# An antibody Fv against the active-site face of thioredoxin

The surface of thioredoxin covered by this antibody Fv ran from the active-site cysteine loop and the charged start of the following helix, across a methionine-rich loop, to a strand and the arginine-bearing turn beyond it. All structures and binding effects here were predicted by computation, and none was measured.

Target sequence: MEIKILGVGCPKCERVEENVKKVIDDIGIHAEVEKVTDIVDMMKYGVMMTPALVVNNETKCQGRVPSIEEIKGWFQI

Starting Fv: VH: QVQLVQSGAEVKKPGASVKVSCKASGYTFTAHNINWVRQAPGQGLEWMGWIYPWDDATDYAQKVQGRVTMTADTSTSTAYMDLRSLRSDDTAVYYCARLNGDDILYGLDVWGQGTTVTVSS VL: DIVMTQTPLSLSVTPGQPASISCKSSQSLTSKKGITGLYWYLQKPGQPPQLLIYEGSNRASGVPDRFSGSGSGTDFTLKISRVEAEDVGIYYCMQDAYIHDTFGQGTKVEIK

This is the structural model for those sequences.
């Protein structure tokens, strides 16, 4: 499972990182987590608003912090 | 020019519902979330929740969780806040405000004029 | 649940004198990259709130330079170098560093 967290290091970007790590720990999955801070790299995922979460090359949300429950749903599929 | 225009004042009885509208203009409606903030008479600002028109995601303050629904209509660039099971302590001025989330986080930079909701028996 | 605590809750200021308002958060609002999710608003009598300071220390467009914000982490300050009659109102700090936004209690500034 490939997980990308898109953002420039704002406080909400850190909340996304925290929530992703918590879900990984809670459900016990193996995942590769990458932080993407380069605007050009973000654009190839169709993201114009940060923070964003991309799972297996699919943008799941942008411009907000997703809840733990949302992230669990995205990681189980 | 960026503008948020809210619906008019409402008088309600306890147990009723109210739906306040917030029409946006002058910016890309789906690019920023809309926050709802209320202010009871003589009191401070209380955040109620937000809706993000891009994906209709919402998050609500604990105090109103279960009684509030926030929606957005992208065809009219209008956000709505529906508060149900009204109580007298829901009497307040209700504001919508845009959270500007461009590259720089400018905060709630544009506010509606406010909608007074009075809940009385 | 981020608690924002303002002090004082009320100020009475002689025109032309400085004013200082403190805002403390229950958790850090500053990222490791130094970006701060702390905002200041002024609500003048009979008006909706208006943005004064964003990201801890940056003045919003049209805000006079007598207003300044400072601080990081959990401790923040708004200063007005010389209070004018048009500065009367209630000042709020707000955090936007977590999933929901929270406001301080407000500080009422009056001219005596």

Numbering is sequential along each chain and follows no antibody scheme. Binder residues are marked heavy or light, and all others belong to thioredoxin. Each variant was made from, and compared with, the best design so far, called the parent.

## The light-chain loops and heavy CDR2

The first variant combined light Lys32→His with light Asp96→Tyr. The lysine had hydrogen-bonded to Glu14 through its backbone, and the aspartate had formed a salt bridge with Lys12. The pair was expected to reduce affinity sharply and was dropped. The complex could not be modelled reliably, so neither replacement could be singled out.

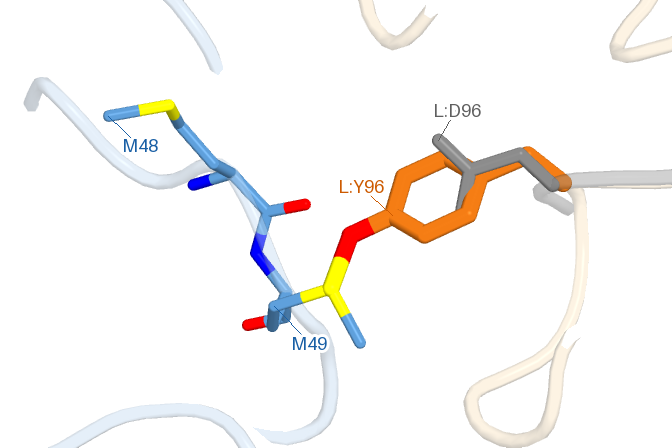
Light Asp96→Tyr with Met48 and Met49, the old binder laid onto the new pose, with the old side chain gray, the new one orange and target residues blue. Throughout, dashed lines are the polar contacts of just the one model drawn; the text counts only contacts that most of the models share.

Next came heavy Trp54→Leu with light Tyr98→His. The tryptophan had rested on Cys61 and Gln62, the tyrosine on Arg15. A large reduction in affinity was expected, and the parent stayed. No trustworthy pose emerged, though shrinking two aromatic side chains plausibly removed useful packing.

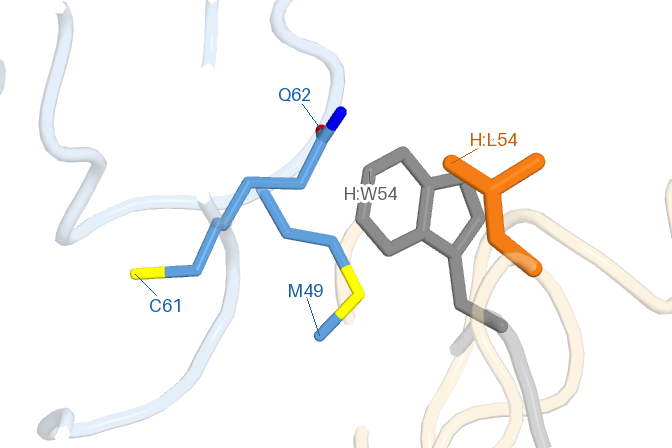
Heavy Trp54→Leu with Met49, Cys61 and Gln62.

Light Tyr98→His, at the Arg15 contact, was then paired with light Ile35→Thr, where the isoleucine had lain against Cys10 and Pro11. This variant too was expected to reduce affinity greatly and was discarded. Its placement was uncertain. The recurring histidine was suspect, but the loss of nonpolar surface against the cysteine loop could also have been responsible.

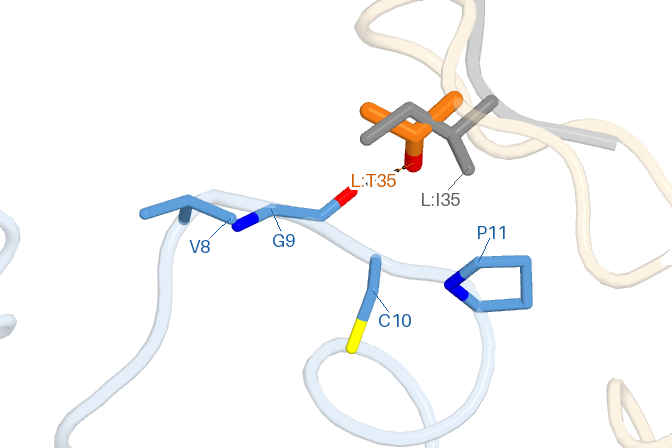
Light Ile35→Thr with Val8, Gly9, Cys10 and Pro11.

Light Gly37→Ala changed a single residue that had only grazed Pro11. It was expected to enhance affinity, and the variant became the parent. The alanine still only grazed Pro11, while heavy Tyr52 gained a hydrogen bond to the Gln62 backbone. Local contacts did not explain the gain; the methyl group may have steadied the loop.

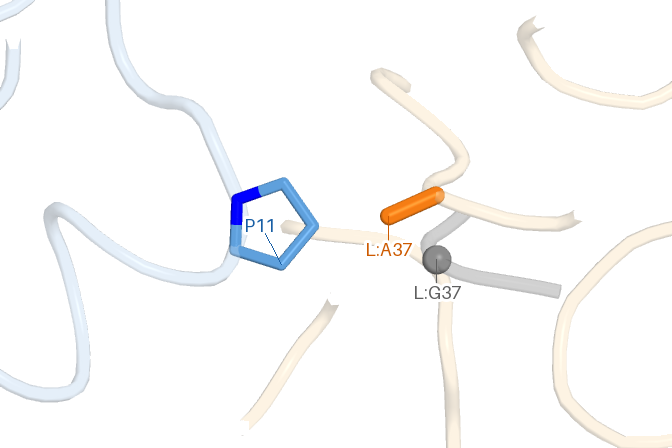
Light Gly37→Ala beside Pro11.

## Heavy CDR3 and the loops around it

Heavy Asp103→Asn was tried with light Ile99→Asn. The aspartate had lacked a steady partner, and the isoleucine had touched Val65. Together they were expected to enhance affinity, and both were carried forward. Heavy Asn103 now met Ile39, while light Asn99 stayed against Val65 and added a hydrogen bond to its backbone. Elsewhere, the backbone of heavy Asp102 bonded to Thr50, although hydrogen bonds to Gln62 and Arg15 were lost. Either removing a charge near nonpolar Ile39 or satisfying an exposed backbone group could have helped.

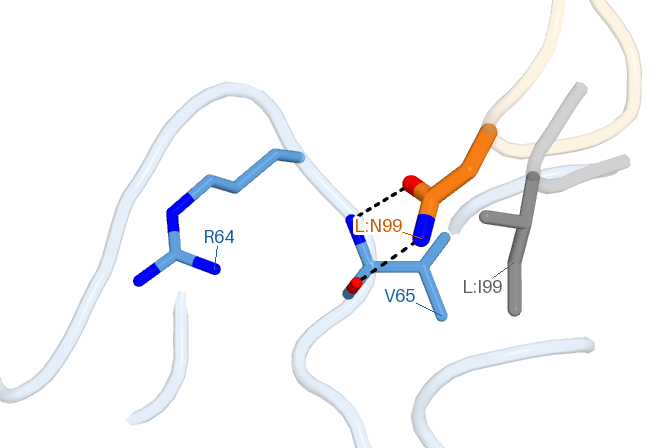
Light Ile99→Asn with Arg64 and Val65.

The following variant carried heavy Tyr52→His and heavy Asn103→Phe. The tyrosine had contacted Met49 and Gln62, the asparagine only Ile39. Enhanced affinity was expected, making this the new parent. Heavy His52 lay against Met49 and Arg64 and bonded to the Gln62 backbone, while heavy Phe103 spread over Ile39, Met43 and Thr50. An aromatic ring on that largely hydrophobic patch was an attractive explanation, though its effect was not isolated.

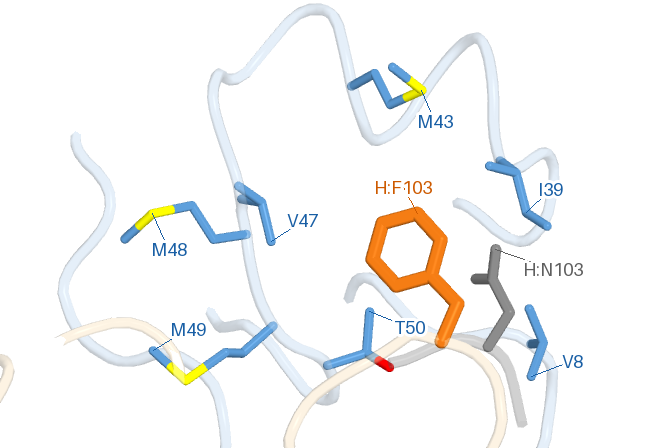
Heavy Asn103→Phe with Val8, Ile39, Met43 and the loop from Val47 to Thr50.

## The cysteine loop and the methionine loop

Heavy Thr30→Gln, light Leu29→Phe and light Ser31→Tyr came together. The threonine had brushed Met48 and Met49, and the leucine Pro11. The serine had hydrogen-bonded to the Gly9 backbone while nestling against Cys10, Pro11 and Glu14. The combination was expected to reduce affinity severely and was not kept. The first two positions remained peripheral, but light Tyr31 retained only Pro11, and light Lys33 and light Ile35 lost contact with Gly9 and Pro11, respectively. Probably the ring could not fit where the small hydroxyl had.

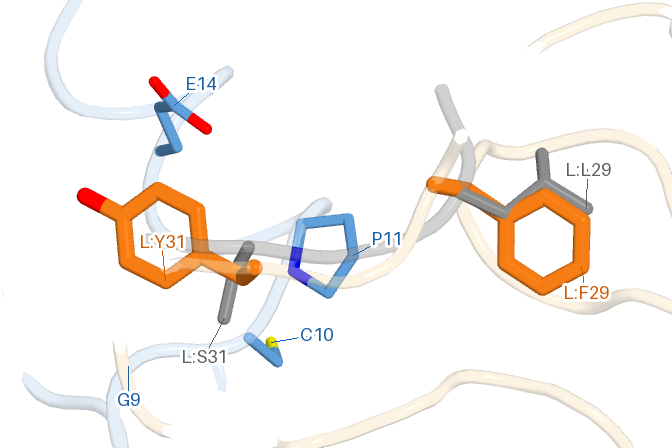
Light Ser31→Tyr and light Leu29→Phe with Gly9, Cys10, Pro11 and Glu14.

Heavy Leu99→Tyr replaced a side chain that had scarcely reached Lys12. Affinity was expected to stay about the same, and the parent was retained. The tyrosine found no steady partner. Heavy Gly101 and heavy Asp102 gained backbone hydrogen bonds to Thr50, without evident net benefit.

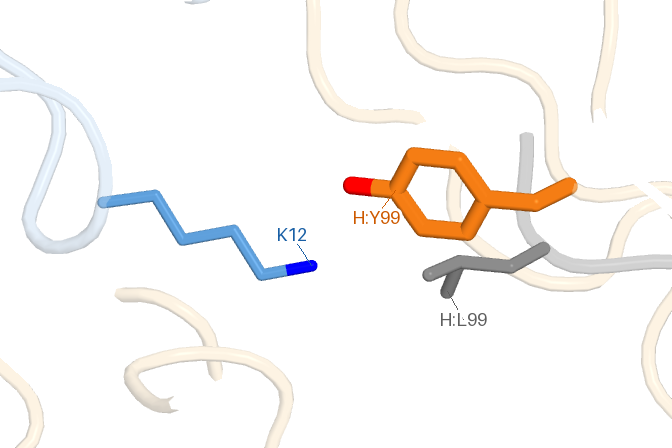
Heavy Leu99→Tyr with Lys12.

In heavy His32→Ile, the original histidine had made glancing contact with Met49. No appreciable change in affinity was expected, so the replacement was left behind. The isoleucine settled on Met49 and bonds to Thr50 again appeared, but heavy Trp54 lost Met49, suggesting that one contact had been traded for another.

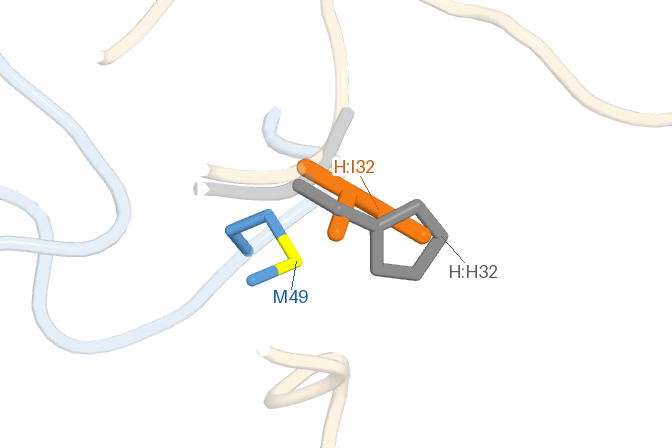
Heavy His32→Ile beside Met49.

## The charged helix and the turn around Arg64

Heavy His52→Tyr and heavy Phe103→Asp, both returns to starting residues, were combined with light Lys32→Ser. The histidine had engaged Met49, Arg64 and the Gln62 backbone, the phenylalanine the Ile39 patch, and the lysine's backbone Glu14. This set was expected to reduce affinity and was rejected. Heavy Tyr52 still hydrogen-bonded to Gln62, and light Ser32 added a bond to Glu14, but heavy Asp103 kept only Ile39, giving up Met43 and Thr50. Putting a carboxylate on that hydrophobic patch seemed the likeliest cost.

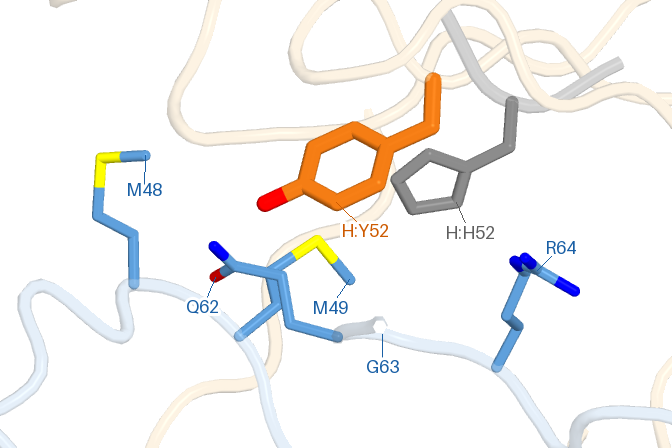
Heavy His52→Tyr with Met48, Met49, Gln62, Gly63 and Arg64.

Light Asp96→Gln, on its own, neutralized the salt-bridge partner of Lys12. It was expected to leave affinity essentially unchanged and was not adopted. The glutamine hardly reached Lys12, while the backbones of heavy Asp102 and light Ala97 gained bonds to Thr50 and Arg15, respectively. The salt bridge thus appeared dispensable, or at least readily compensated.

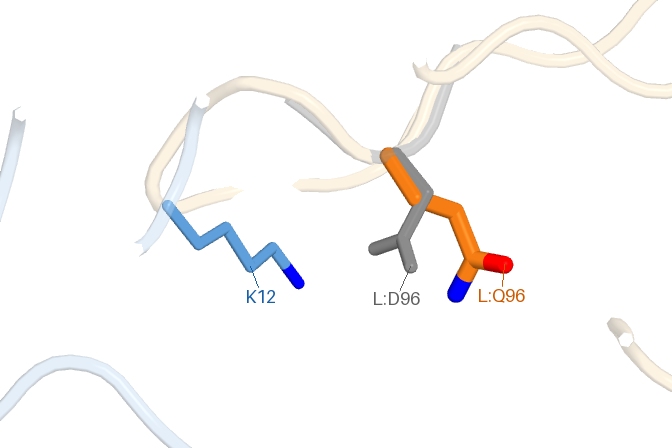
Light Asp96→Gln with Lys12.

Heavy His52→Tyr was tried again, now with heavy Asn100→Tyr and light Asp101→Tyr. Of the old residues, only the histidine had steady contacts, with Met49, Gln62 and Arg64. The three were expected to enhance affinity and passed into the parent. Heavy Tyr52 lay on Gln62 and Gly63, heavy Tyr100 had no steady partner, and light Tyr101 hydrogen-bonded to Lys12, which lost its salt bridge to light Asp96. Heavy Trp54 shifted from Met49 to Met48, heavy Leu99 took up Met49, and heavy Asp102 paired backbones with Thr50. The gain may have come from the new bond to Lys12 or from this broader resettling.

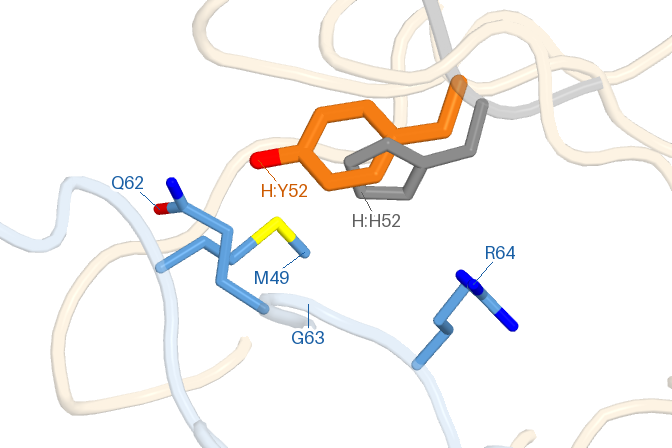
Heavy His52→Tyr with Met49, Gln62, Gly63 and Arg64.

Another variant joined heavy Trp50→Met, heavy Asp55→Met and light Ala97→Leu. The tryptophan had pressed against Arg64, the aspartate had salt-bridged it, and the alanine had shared a backbone hydrogen bond with Lys12. Reduced affinity was expected, and the parent stood. Heavy Met50 made no lasting contact, heavy Met55 turned to Cys61, and light Leu97 touched Pro11 instead of bonding to Lys12. Although heavy Tyr52 moved onto Arg64, that probably did not make up for the ring and countercharge the arginine had lost.

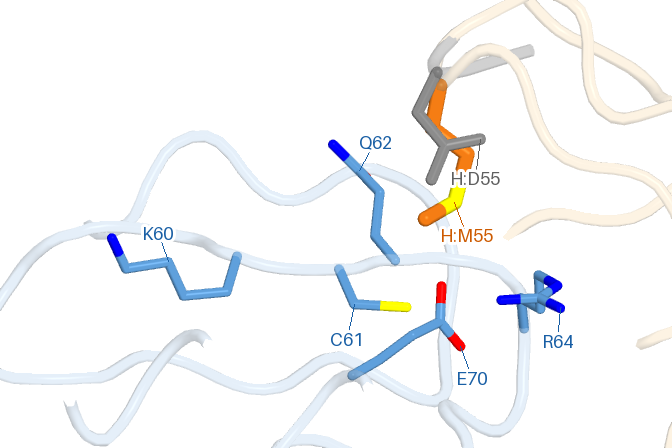
Heavy Asp55→Met with Lys60, Cys61, Gln62, Arg64 and Glu70.

Light Lys32→Arg altered a residue that had held Glu14 through its backbone alone. Little difference in affinity was expected, and the lysine stayed. The arginine kept that bond and formed salt bridges with Glu14 and Glu17, but also approached the target's Lys35. Repulsion there, or the cost of desolvating the charges, may have cancelled the benefit.

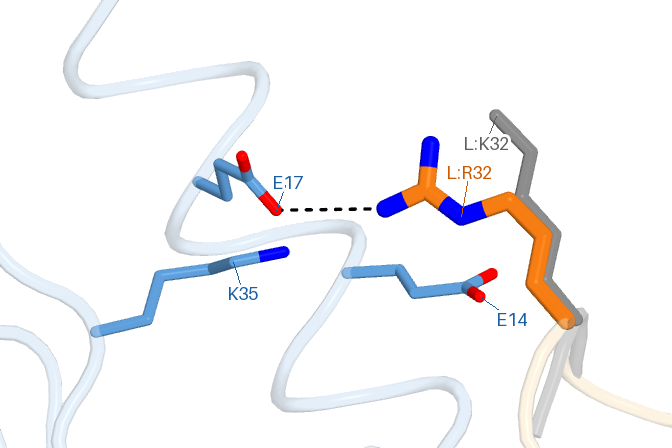
Light Lys32→Arg with the target's Glu14, Glu17 and Lys35.

## The strand and the surroundings of Lys12

Heavy Trp54→Thr was paired with light Tyr98→Glu. By then the tryptophan covered Met48 and the strand from Thr59 to Gln62, while the tyrosine lay on Pro11 and Arg15, its backbone bonded to Lys12. The replacements were expected to reduce affinity greatly and were discarded. Heavy Thr54 had no steady contact and light Glu98 only skimmed Lys12 and Arg15, although the light Asp96 salt bridge returned. As with the earlier replacements at these positions, lost aromatic surface was the likely cause.

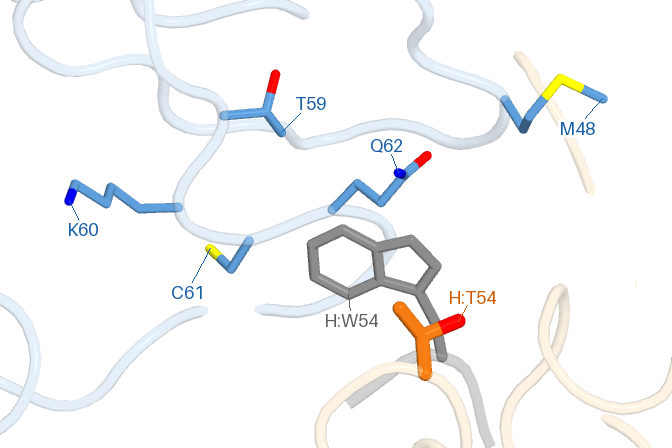
Heavy Trp54→Thr with Met48 and the strand from Thr59 to Gln62.

Heavy Leu99→Thr came with light Asp96→Thr. The leucine had rested on Met49, and the aspartate's backbone had bonded to Lys12. A steep reduction in affinity was expected, leaving the parent in place. There was no dependable pose to interpret. Since each position had tolerated another replacement in an earlier parent, β-branching may have disturbed the loops, or the newer Met49 contact may have mattered.

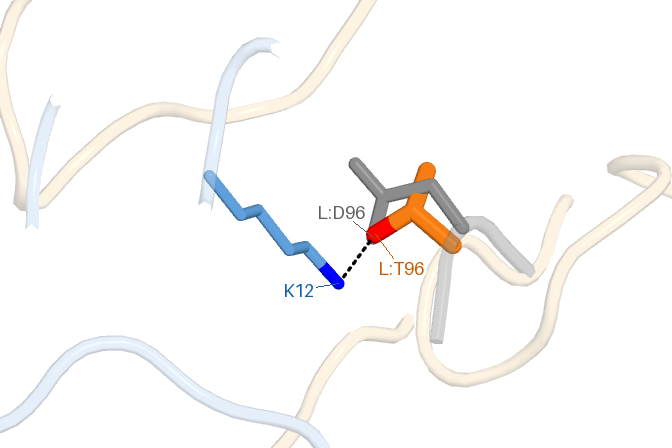
Light Asp96→Thr with Lys12, the old binder laid onto the new pose.

## The interface as a whole

The best design was the variant that introduced heavy Tyr100 and light Tyr101 while restoring heavy Tyr52. It also carried light Ala37, light Asn99 and heavy Phe103. Its interface was modelled with confidence, and its replacements together were expected to enhance affinity greatly over the start.

Final Fv: VH: QVQLVQSGAEVKKPGASVKVSCKASGYTFTAHNINWVRQAPGQGLEWMGWIYPWDDATDYAQKVQGRVTMTADTSTSTAYMDLRSLRSDDTAVYYCARLYGDFILYGLDVWGQGTTVTVSS VL: DIVMTQTPLSLSVTPGQPASISCKSSQSLTSKKGITALYWYLQKPGQPPQLLIYEGSNRASGVPDRFSGSGSGTDFTLKISRVEAEDVGIYYCMQDAYNHYTFGQGTKVEIK

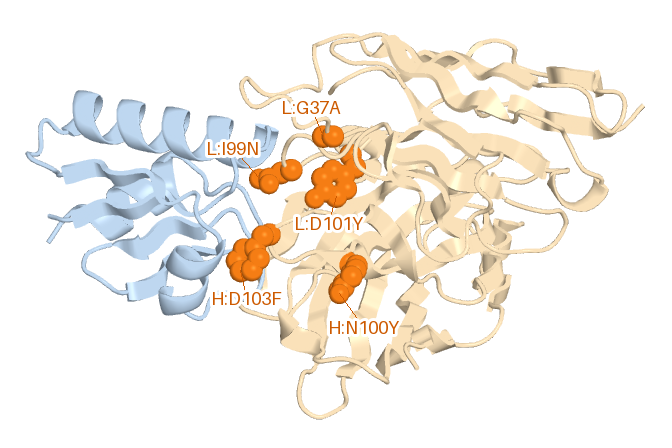
The final complex, with thioredoxin pale blue, the binder pale orange and side chains that differ from the start as orange spheres.

The predictions favored broad aromatic side chains at three sites: heavy Trp54 along the strand, heavy Phe103 on Ile39, Met42 and Met43, and light Tyr98 over Pro11 and Arg15. They also favored a ring and a negative charge beside Arg64, supplied by heavy Trp50 and heavy Asp55, and nonpolar heavy Leu99 against Met49. At the cysteine loop, the preferred arrangement was small, polar light Ser31 beside hydrophobic light Ile35, with light Ala37 nearby. Light Asn99 and light Tyr101 offered neutral hydrogen-bonding groups to the Val65 backbone and Lys12. Only the alanine's benefit was isolated, so the other preferences were inferred from combined replacements.

The predictions argued against shrinking those aromatic contacts, crowding the cysteine loop, placing charge on the Ile39 patch, or introducing threonine at heavy 99 and light 96 together. Salt bridges to the charged helix offered little, since neither removing the one to Lys12 nor adding others to Glu14 and Glu17 appreciably changed the expected affinity.